# Refining a minibinder against a RelE/ParE family toxin

The starting design is an 84-residue minibinder that rests two helices and their connecting loop against a type II toxin-antitoxin system RelE/ParE family toxin from Bacteroidota. All structures here are computed, and every effect on binding is a prediction drawn from them, not a measurement.

Target sequence: MEYEIILHPEAEKEYLKACVWYEKKVVGLGHRFKNAVLEQLQLIKEKPEHYPVKKRNYRESNVDIFPYLVVYKVNKERGFIYIVSIFHTSKNPKKKYRT

Starting binder sequence: DSEEKFEKLMEIVEAILEDIAEHQDTLSEDQIKILASSLAKFAAESGFTLEELKRLLKEQGGLSDKFVELLVKNYPEYVKKLSQ

The predicted pose of the binder on its target:
């Protein structure tokens, strides 16, 4: 079954900011991050339920070598995968525990 | 050139280690295991010696003992696989 990827605007902003940050550190590292994200999105598209559910109905998949997660939801009935965040693993850990 | 390419790979690992170190206290145990494994694989595939890898880990302060231990433990297994 082939799923359609839908990227949330906030996830796009997070992704672009990360690309810039890594590129400033090392020329070409932002492009390497982009490719790692794109490869992870393709893996998610091929096997959307392979990665663990971490909170409620959100699934998390690691971006290879980078401390980033692709956070997503699967709509099996409609064949969509919603990418809600490209999340730095260190951000907002305490928001999980404030509510 | 091979030397120039390798120096770039070292800079890449250094930048990623810096990012991890700055946020080490907030990484879950599962995330530590995954990052250590993927970076060990990357370092092995990139041609790092164990001594070069250990030097980078020592130079980058703020890495947890658990992360360093797992990375160093995983590295030889990936080197062995590549040599087969």
């Amino acid at each position: 079954m082939e799923y359609e990827i839908i990227l949330h605007p906030e996830a796009e902003k997070e992704y672009l900011k990360a690309c810039v940050w890594y590129e400033k550190k090392v020329v070409g590292l932002g492009h390497r991050f982009k490719n790692a994200v794109l490869e992870q999105l393709q893996l998610i598209k091929e096997k959307p339920e392979h990665y663990p559910v971490k909170k409620r109905n959100y699934r998390e998949s690691n971006v290879d070598i980078f401390p980033y997660l692709v956070v997503y939801k699967v709509n099996k009935e409609r064949g969509f995968i919603y990418i809600v965040s490209i999340f730095h693993t260190s951000k907002n850990p305490k928001k999980k525990y404030r509510t | 050139d091979s030397e120039e390419k390798f120096e770039k790979l070292m800079e890449i690992v250094e930048a990623i280690l810096e990012d991890i170190a700055e946020h080490q206290d907030t990484l879950s145990e599962d995330q530590i295991k995954i990052l250590a494994s993927s970076l060990a694989k990357f370092a092995a595939e990139s041609g790092f010696t164990l001594e070069e890898l250990k030097r980078l880990l020592k130079e980058q302060g703020g890495l947890s003992d658990k992360f360093v231990e797992l990375l160093v433990k995983n590295y030889p297994e990936y080197v062995k696989k590549l040599s087969q």

The binder's first helix runs along the target surface formed by Trp21, Tyr22, Lys25, Val26, Leu29 and Arg32. Its connecting loop lies against target residues His88 to Ser90, and its second helix passes target Asn62. Both helices meet a hydrophobic target loop made of Ile65, Phe66 and Pro67.

Each step makes a mutation in the parent sequence, meaning the best design so far, and compares the result with that parent.

## The helices around target Val26 and Arg32

Step 1 is Phe42Tyr, in the binder's second helix, where the phenyl ring rests against target Arg32 and Ile65. The mutation is predicted to impair binding. No reliable bound arrangement emerges for the variant, so its contacts are unknown. Tyrosine adds only a hydroxyl, which suggests that the site lacks either room or a hydrogen-bond partner at the tip of the ring.

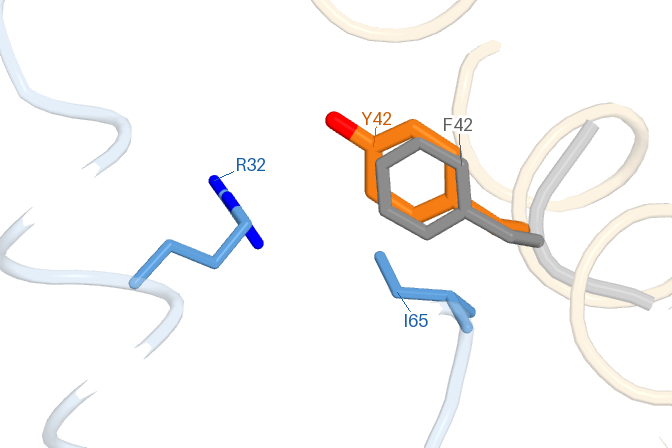
Phe42Tyr beside target Arg32 and Ile65, with the old side chain in gray, the new one in orange and target residues in blue. The close-ups each come from a single predicted structure, whose polar contacts are dashed; the description keeps to bonds found in a majority of the models.

Step 2, Leu9Phe, changes a first-helix residue that only grazes target Arg32. Predicted binding stays about the same, and the leucine remains. Phenylalanine makes equally faint contact with Arg32, so the extra hydrophobic bulk probably sits too far to the side to help.

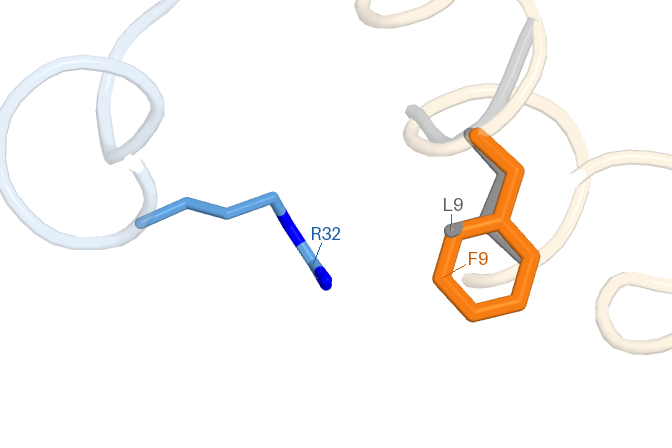
Leu9Phe with target Arg32.

Step 3 is Lys8Tyr. This first-helix lysine lies against target Val26 and hydrogen-bonds to the backbone of Val27. The variant comes out level with the parent in the prediction and is not kept. Tyrosine preserves both interactions and also leans on Val27, but that added contact brings no evident benefit.

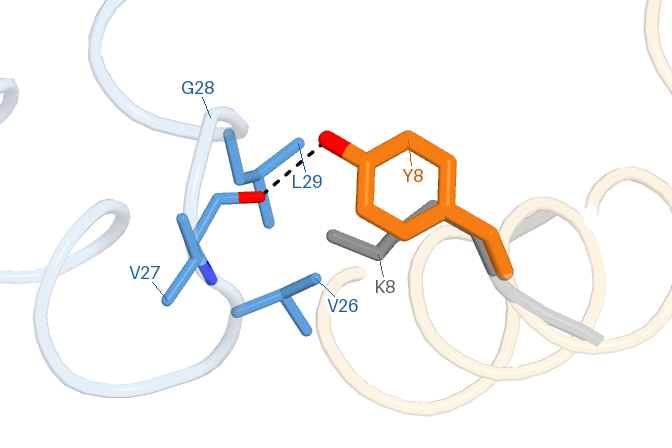
Lys8Tyr with target Val26, Val27, Gly28 and Leu29.

Step 4, Ile12Val, shortens a first-helix side chain that touches target Leu29 and Arg32. Affinity is expected to change little, so the parent stands. Valine holds on to Leu29 but no longer reaches Arg32, while binder Thr26 gains a hydrogen bond to the backbone of target Ser90. Either the isoleucine's contact with Arg32 is worth little, or the two changes offset each other.

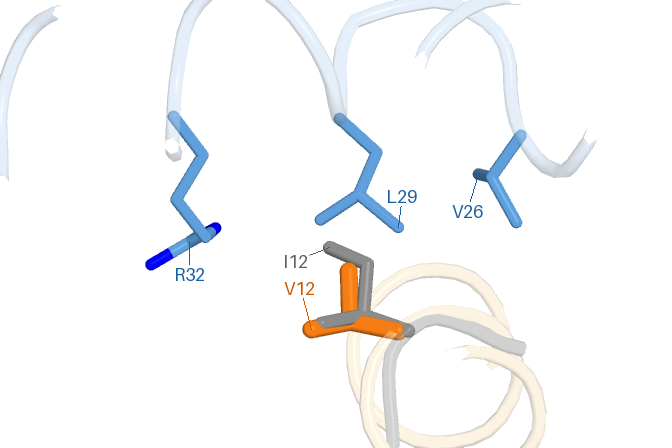
Ile12Val with target Val26, Leu29 and Arg32.

## The connecting loop and the target surface near Pro67

Step 5 is Asp19Ser, near the end of the binder's first helix. The aspartate nestles among target Trp21, Tyr22, Pro67 and His88, forming hydrogen bonds with Tyr22 and His88. The mutation leaves predicted binding essentially unchanged, and Asp19 stays.

Serine retains the hydrogen bonds, although it and binder His23 both stop packing against target His88. Binder Ala15 meanwhile meets target Lys25. A small hydrogen-bonding group seems to be enough here, with or without a negative charge.

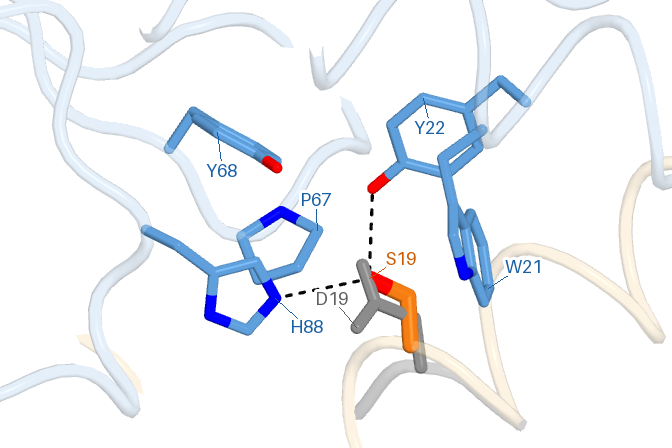
Asp19Ser with target Trp21, Tyr22, Pro67, Tyr68 and His88.

Step 6, Glu22Pro, falls in the binder's connecting loop, at a residue with no lasting contact with the target. It is predicted to improve binding, and Pro22 enters the parent sequence.

The proline does not engage the target either. Nearby, binder Thr26 gains a hydrogen bond to the backbone of target Ser90, and binder His23 loses contact with target His88. Because proline restricts the backbone, it may hold the loop in a shape suited to the target.

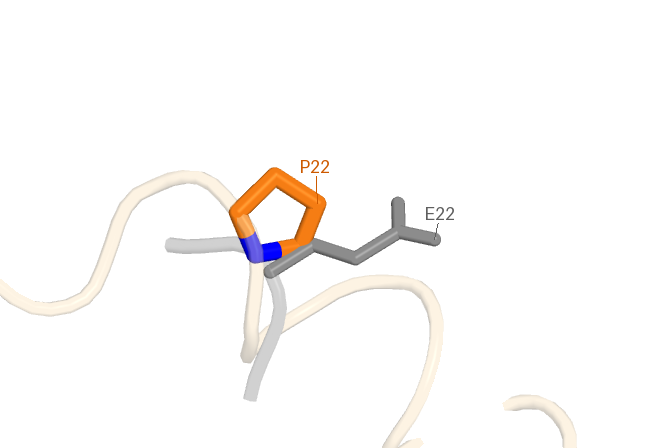
Glu22Pro, with no target residue close enough to be drawn.

Step 7 is Leu35Met, in the second helix, where the leucine sits against target Pro67. This variant comes out far behind in the prediction, with no dependable placement on the target. Methionine is also hydrophobic, but it is longer, unbranched and more flexible. The site may therefore depend on leucine's particular shape.

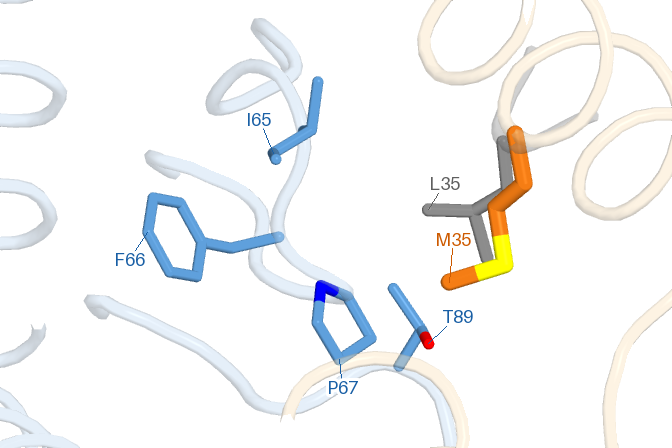
Leu35Met with target Ile65, Phe66, Pro67 and Thr89.

Step 8, His23Asp, replaces a loop histidine that rests on target Ser90. The mutation is expected to reduce affinity sharply. The modeled complex is too uncertain to show what the aspartate touches. Trading a broad ring for a short, charged side chain may remove support from the loop and place a carboxylate where it is poorly accommodated.

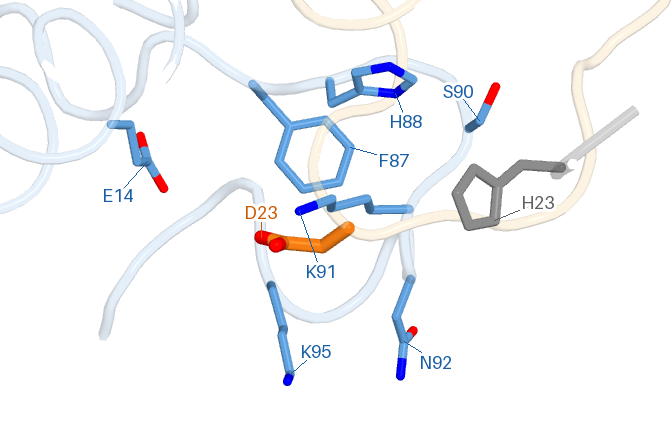
His23Asp, with the variant laid onto the earlier design's pose, near target Glu14, Phe87, His88, Ser90, Lys91, Asn92 and Lys95.

## The first helix along target Val26 to Arg32

Step 9 is Ile12Met. The binder's isoleucine contacts target Leu29 and Arg32. The change is predicted to strengthen binding, so Met12 is carried forward.

Methionine keeps those neighbors and extends to target Val26 and Gly28. Binder Ile16 now touches Leu29 too, while binder Lys8 gives up its hydrogen bond to the Val27 backbone. Shortening position 12 to valine made little difference, so the gain plausibly comes from a long, flexible chain covering surface that neither branched residue reaches.

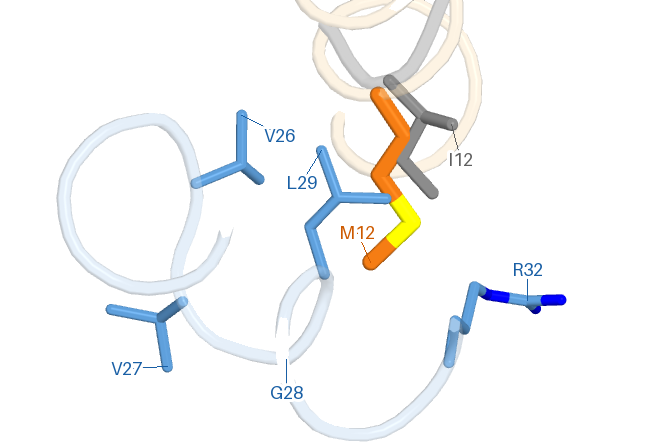
Ile12Met with target Val26, Val27, Gly28, Leu29 and Arg32.

Step 10 makes Lys8Tyr in the parent containing Met12, where the lysine's contact is with target Val26. Here the mutation is predicted to weaken binding. Tyrosine touches Val26 and Val27 and restores the hydrogen bond to the Val27 backbone, but binder Met12 loses target Gly28. Positions 8 and 12 are a helical turn apart, so the ring may compete with methionine in a way it did not with isoleucine.

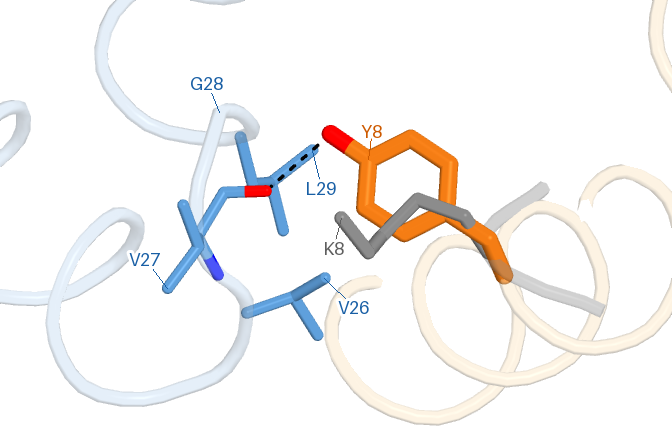
Lys8Tyr in the Met12 background, with target Val26, Val27, Gly28 and Leu29.

## Contacts with target Ser90, Pro67 and Lys25

Step 11, Thr26Asn, alters a binder loop residue lying against target Ser90. The prediction puts the variant on a par with the parent, and threonine is retained. Asparagine stays against Ser90 and hydrogen-bonds to its backbone. Threonine has made that bond in other models, so the two small polar residues appear able to do similar work.

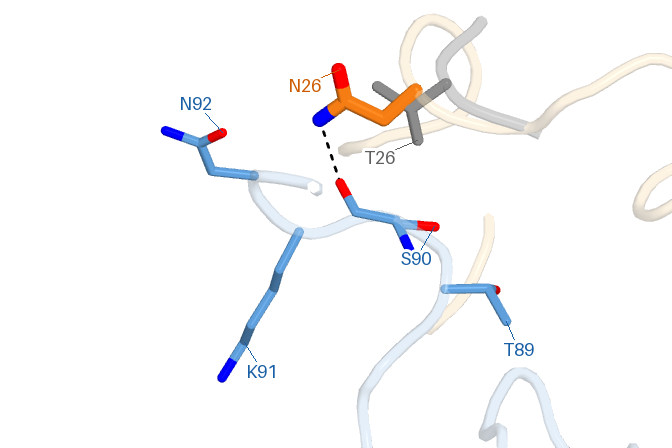
Thr26Asn with target Thr89, Ser90, Lys91 and Asn92.

Step 12 is Leu35Val. In the current parent, this second-helix leucine contacts target Phe66 and Pro67. The mutation is predicted to impair binding severely, and the variant settles into no trustworthy position on the target. Valine is shorter and branches next to the backbone, so it may leave a gap and suit the helix less well. Together with the methionine result, this points to a need for leucine's combination of reach and branching.

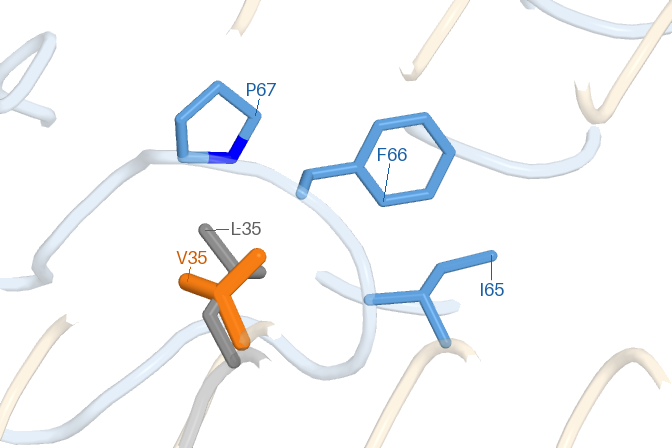
Leu35Val with target Ile65, Phe66 and Pro67.

Step 13, Glu18Asp, shortens a first-helix residue that forms a salt bridge with target Lys25. The variant comes out ahead in the prediction and becomes the parent sequence. Aspartate loses the salt bridge and makes no persistent target contact, so the contacts do not explain the gain. Exposed salt bridges often contribute little, because water competes for both charges, and this one appears dispensable.

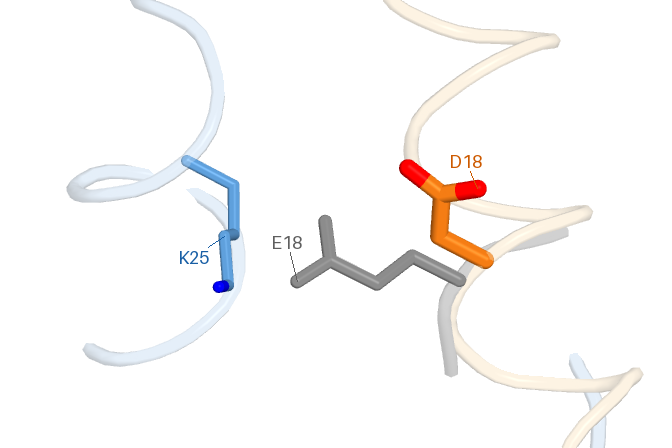
Glu18Asp with target Lys25.

## The flanks at target Val26 and Asn62

Step 14 introduces Lys8Tyr into the parent carrying Asp18, with the lysine still lying against target Val26. The mutation is expected to reduce affinity. Tyrosine again adds contact with Val27 and a hydrogen bond to its backbone. This time no loss appears elsewhere, so displacing Met12 from target Gly28 cannot be the whole explanation for tyrosine's cost.

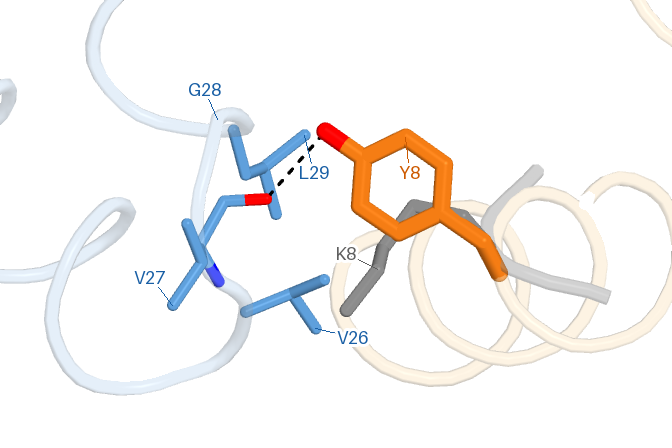
Lys8Tyr in the Asp18 background, with target Val26, Val27, Gly28 and Leu29.

Step 15 is Gln31Asp, early in the binder's second helix. The glutamine only brushes target Glu60, Asn62, Leu69 and Thr89. The substitution is predicted to weaken binding greatly.

Aspartate settles against Thr89. Binder Thr26 shifts its hydrogen bond from the backbone of target Thr89 to that of Ser90, and binder Leu35 loses target Phe66. A negative charge near target Glu60 and the nonpolar Leu69 may be unfavorable enough to disturb the neighboring fit. Even a lightly contacting position can be sensitive to its chemistry.

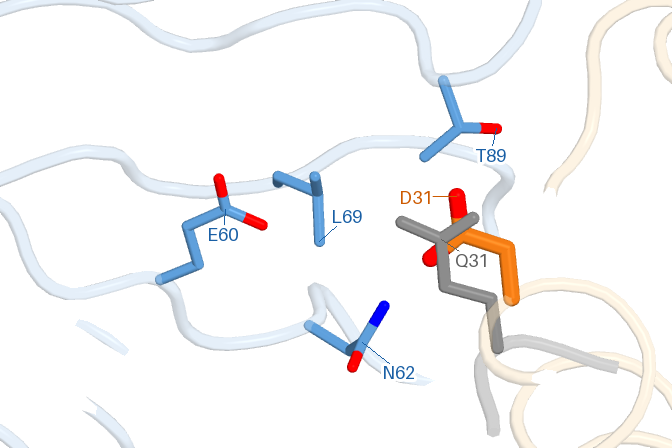
Gln31Asp with target Glu60, Asn62, Leu69 and Thr89.

Step 16, Ile34Ser, changes a second-helix isoleucine that rests on target Asn62. It is expected to enhance affinity, and Ser34 joins the parent sequence.

Serine stays against Asn62 and adds a hydrogen bond to it. Binder Asp30 also bonds to Asn62, binder Gln31 settles onto target Leu69, and binder Ser38 reaches target Asp64. A hydroxyl can pair with the asparagine's amide as a hydrocarbon cannot, and the smaller side chain probably lets the helix sit closer.

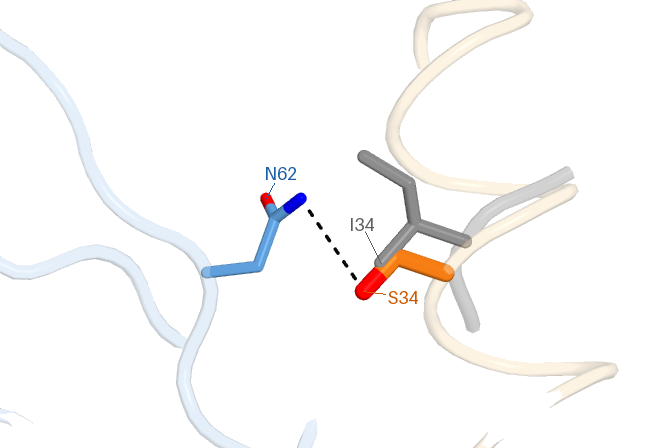
Ile34Ser with target Asn62.

Step 17 makes Lys8Tyr in the parent with Ser34, where the lysine contacts target Val26. The variant comes out behind in the prediction, and Lys8 stays. Tyrosine touches Val26 and Val27 and bonds to the Val27 backbone, while binder Asp30 loses its hydrogen bond to target Asn62. Tyrosine fares worse in every parent containing Met12, but no single lost contact accounts for that pattern.

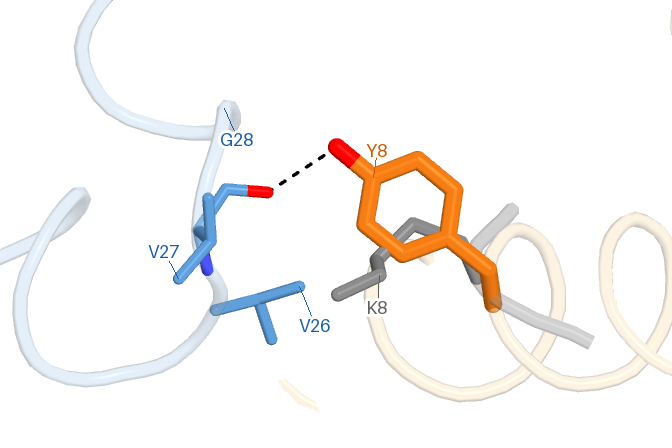
Lys8Tyr in the Ser34 background, with target Val26, Val27 and Gly28.

## The assembled interface

The best design is the one from step 16, carrying Ile12Met + Glu18Asp + Glu22Pro + Ile34Ser. It comes out far ahead of the starting design in the prediction, and its interface is modeled with confidence.

Final binder sequence: DSEEKFEKLMEMVEAILDDIAPHQDTLSEDQIKSLASSLAKFAAESGFTLEELKRLLKEQGGLSDKFVELLVKNYPEYVKKLSQ

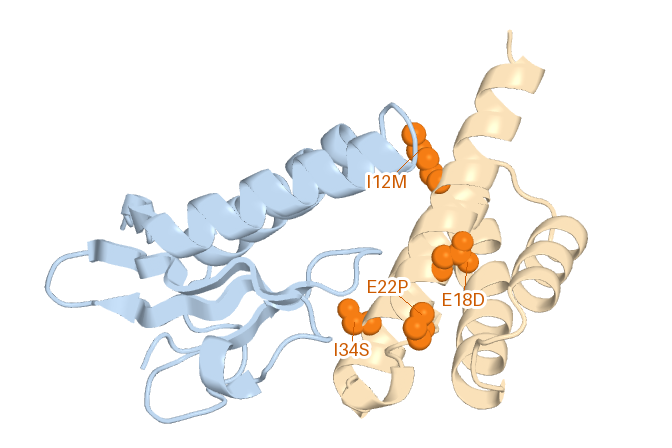
The whole final complex, with the target in pale blue, the binder in pale orange and side chains that differ from the start as orange spheres.

The predictions favor a closely fitted hydrophobic center over target Ile65, Phe66 and Pro67. Binder Leu35 and Phe42 are best preserved, since even similar replacements fare poorly. Binder Ile16, Ile20 and Leu39 also cover this surface, though they were not varied. Along target Val26 to Arg32, the preference is for a long, flexible methionine at binder position 12, accompanied by lysine at position 8.

Polar parts of the target favor small hydrogen-bonding partners: serine at binder position 34 for target Asn62, aspartate or serine at 19 for target Tyr22 and His88, and threonine or asparagine at 26 for the target backbone around Ser90. The predictions also favor proline at binder position 22, histidine at 23, glutamine at 31 and aspartate at 18, even without the salt bridge to target Lys25.

The binder changes to avoid, by these predictions, are aspartate at 23 or 31, methionine or valine at 35, tyrosine at 42, and tyrosine at 8 once Met12 is present.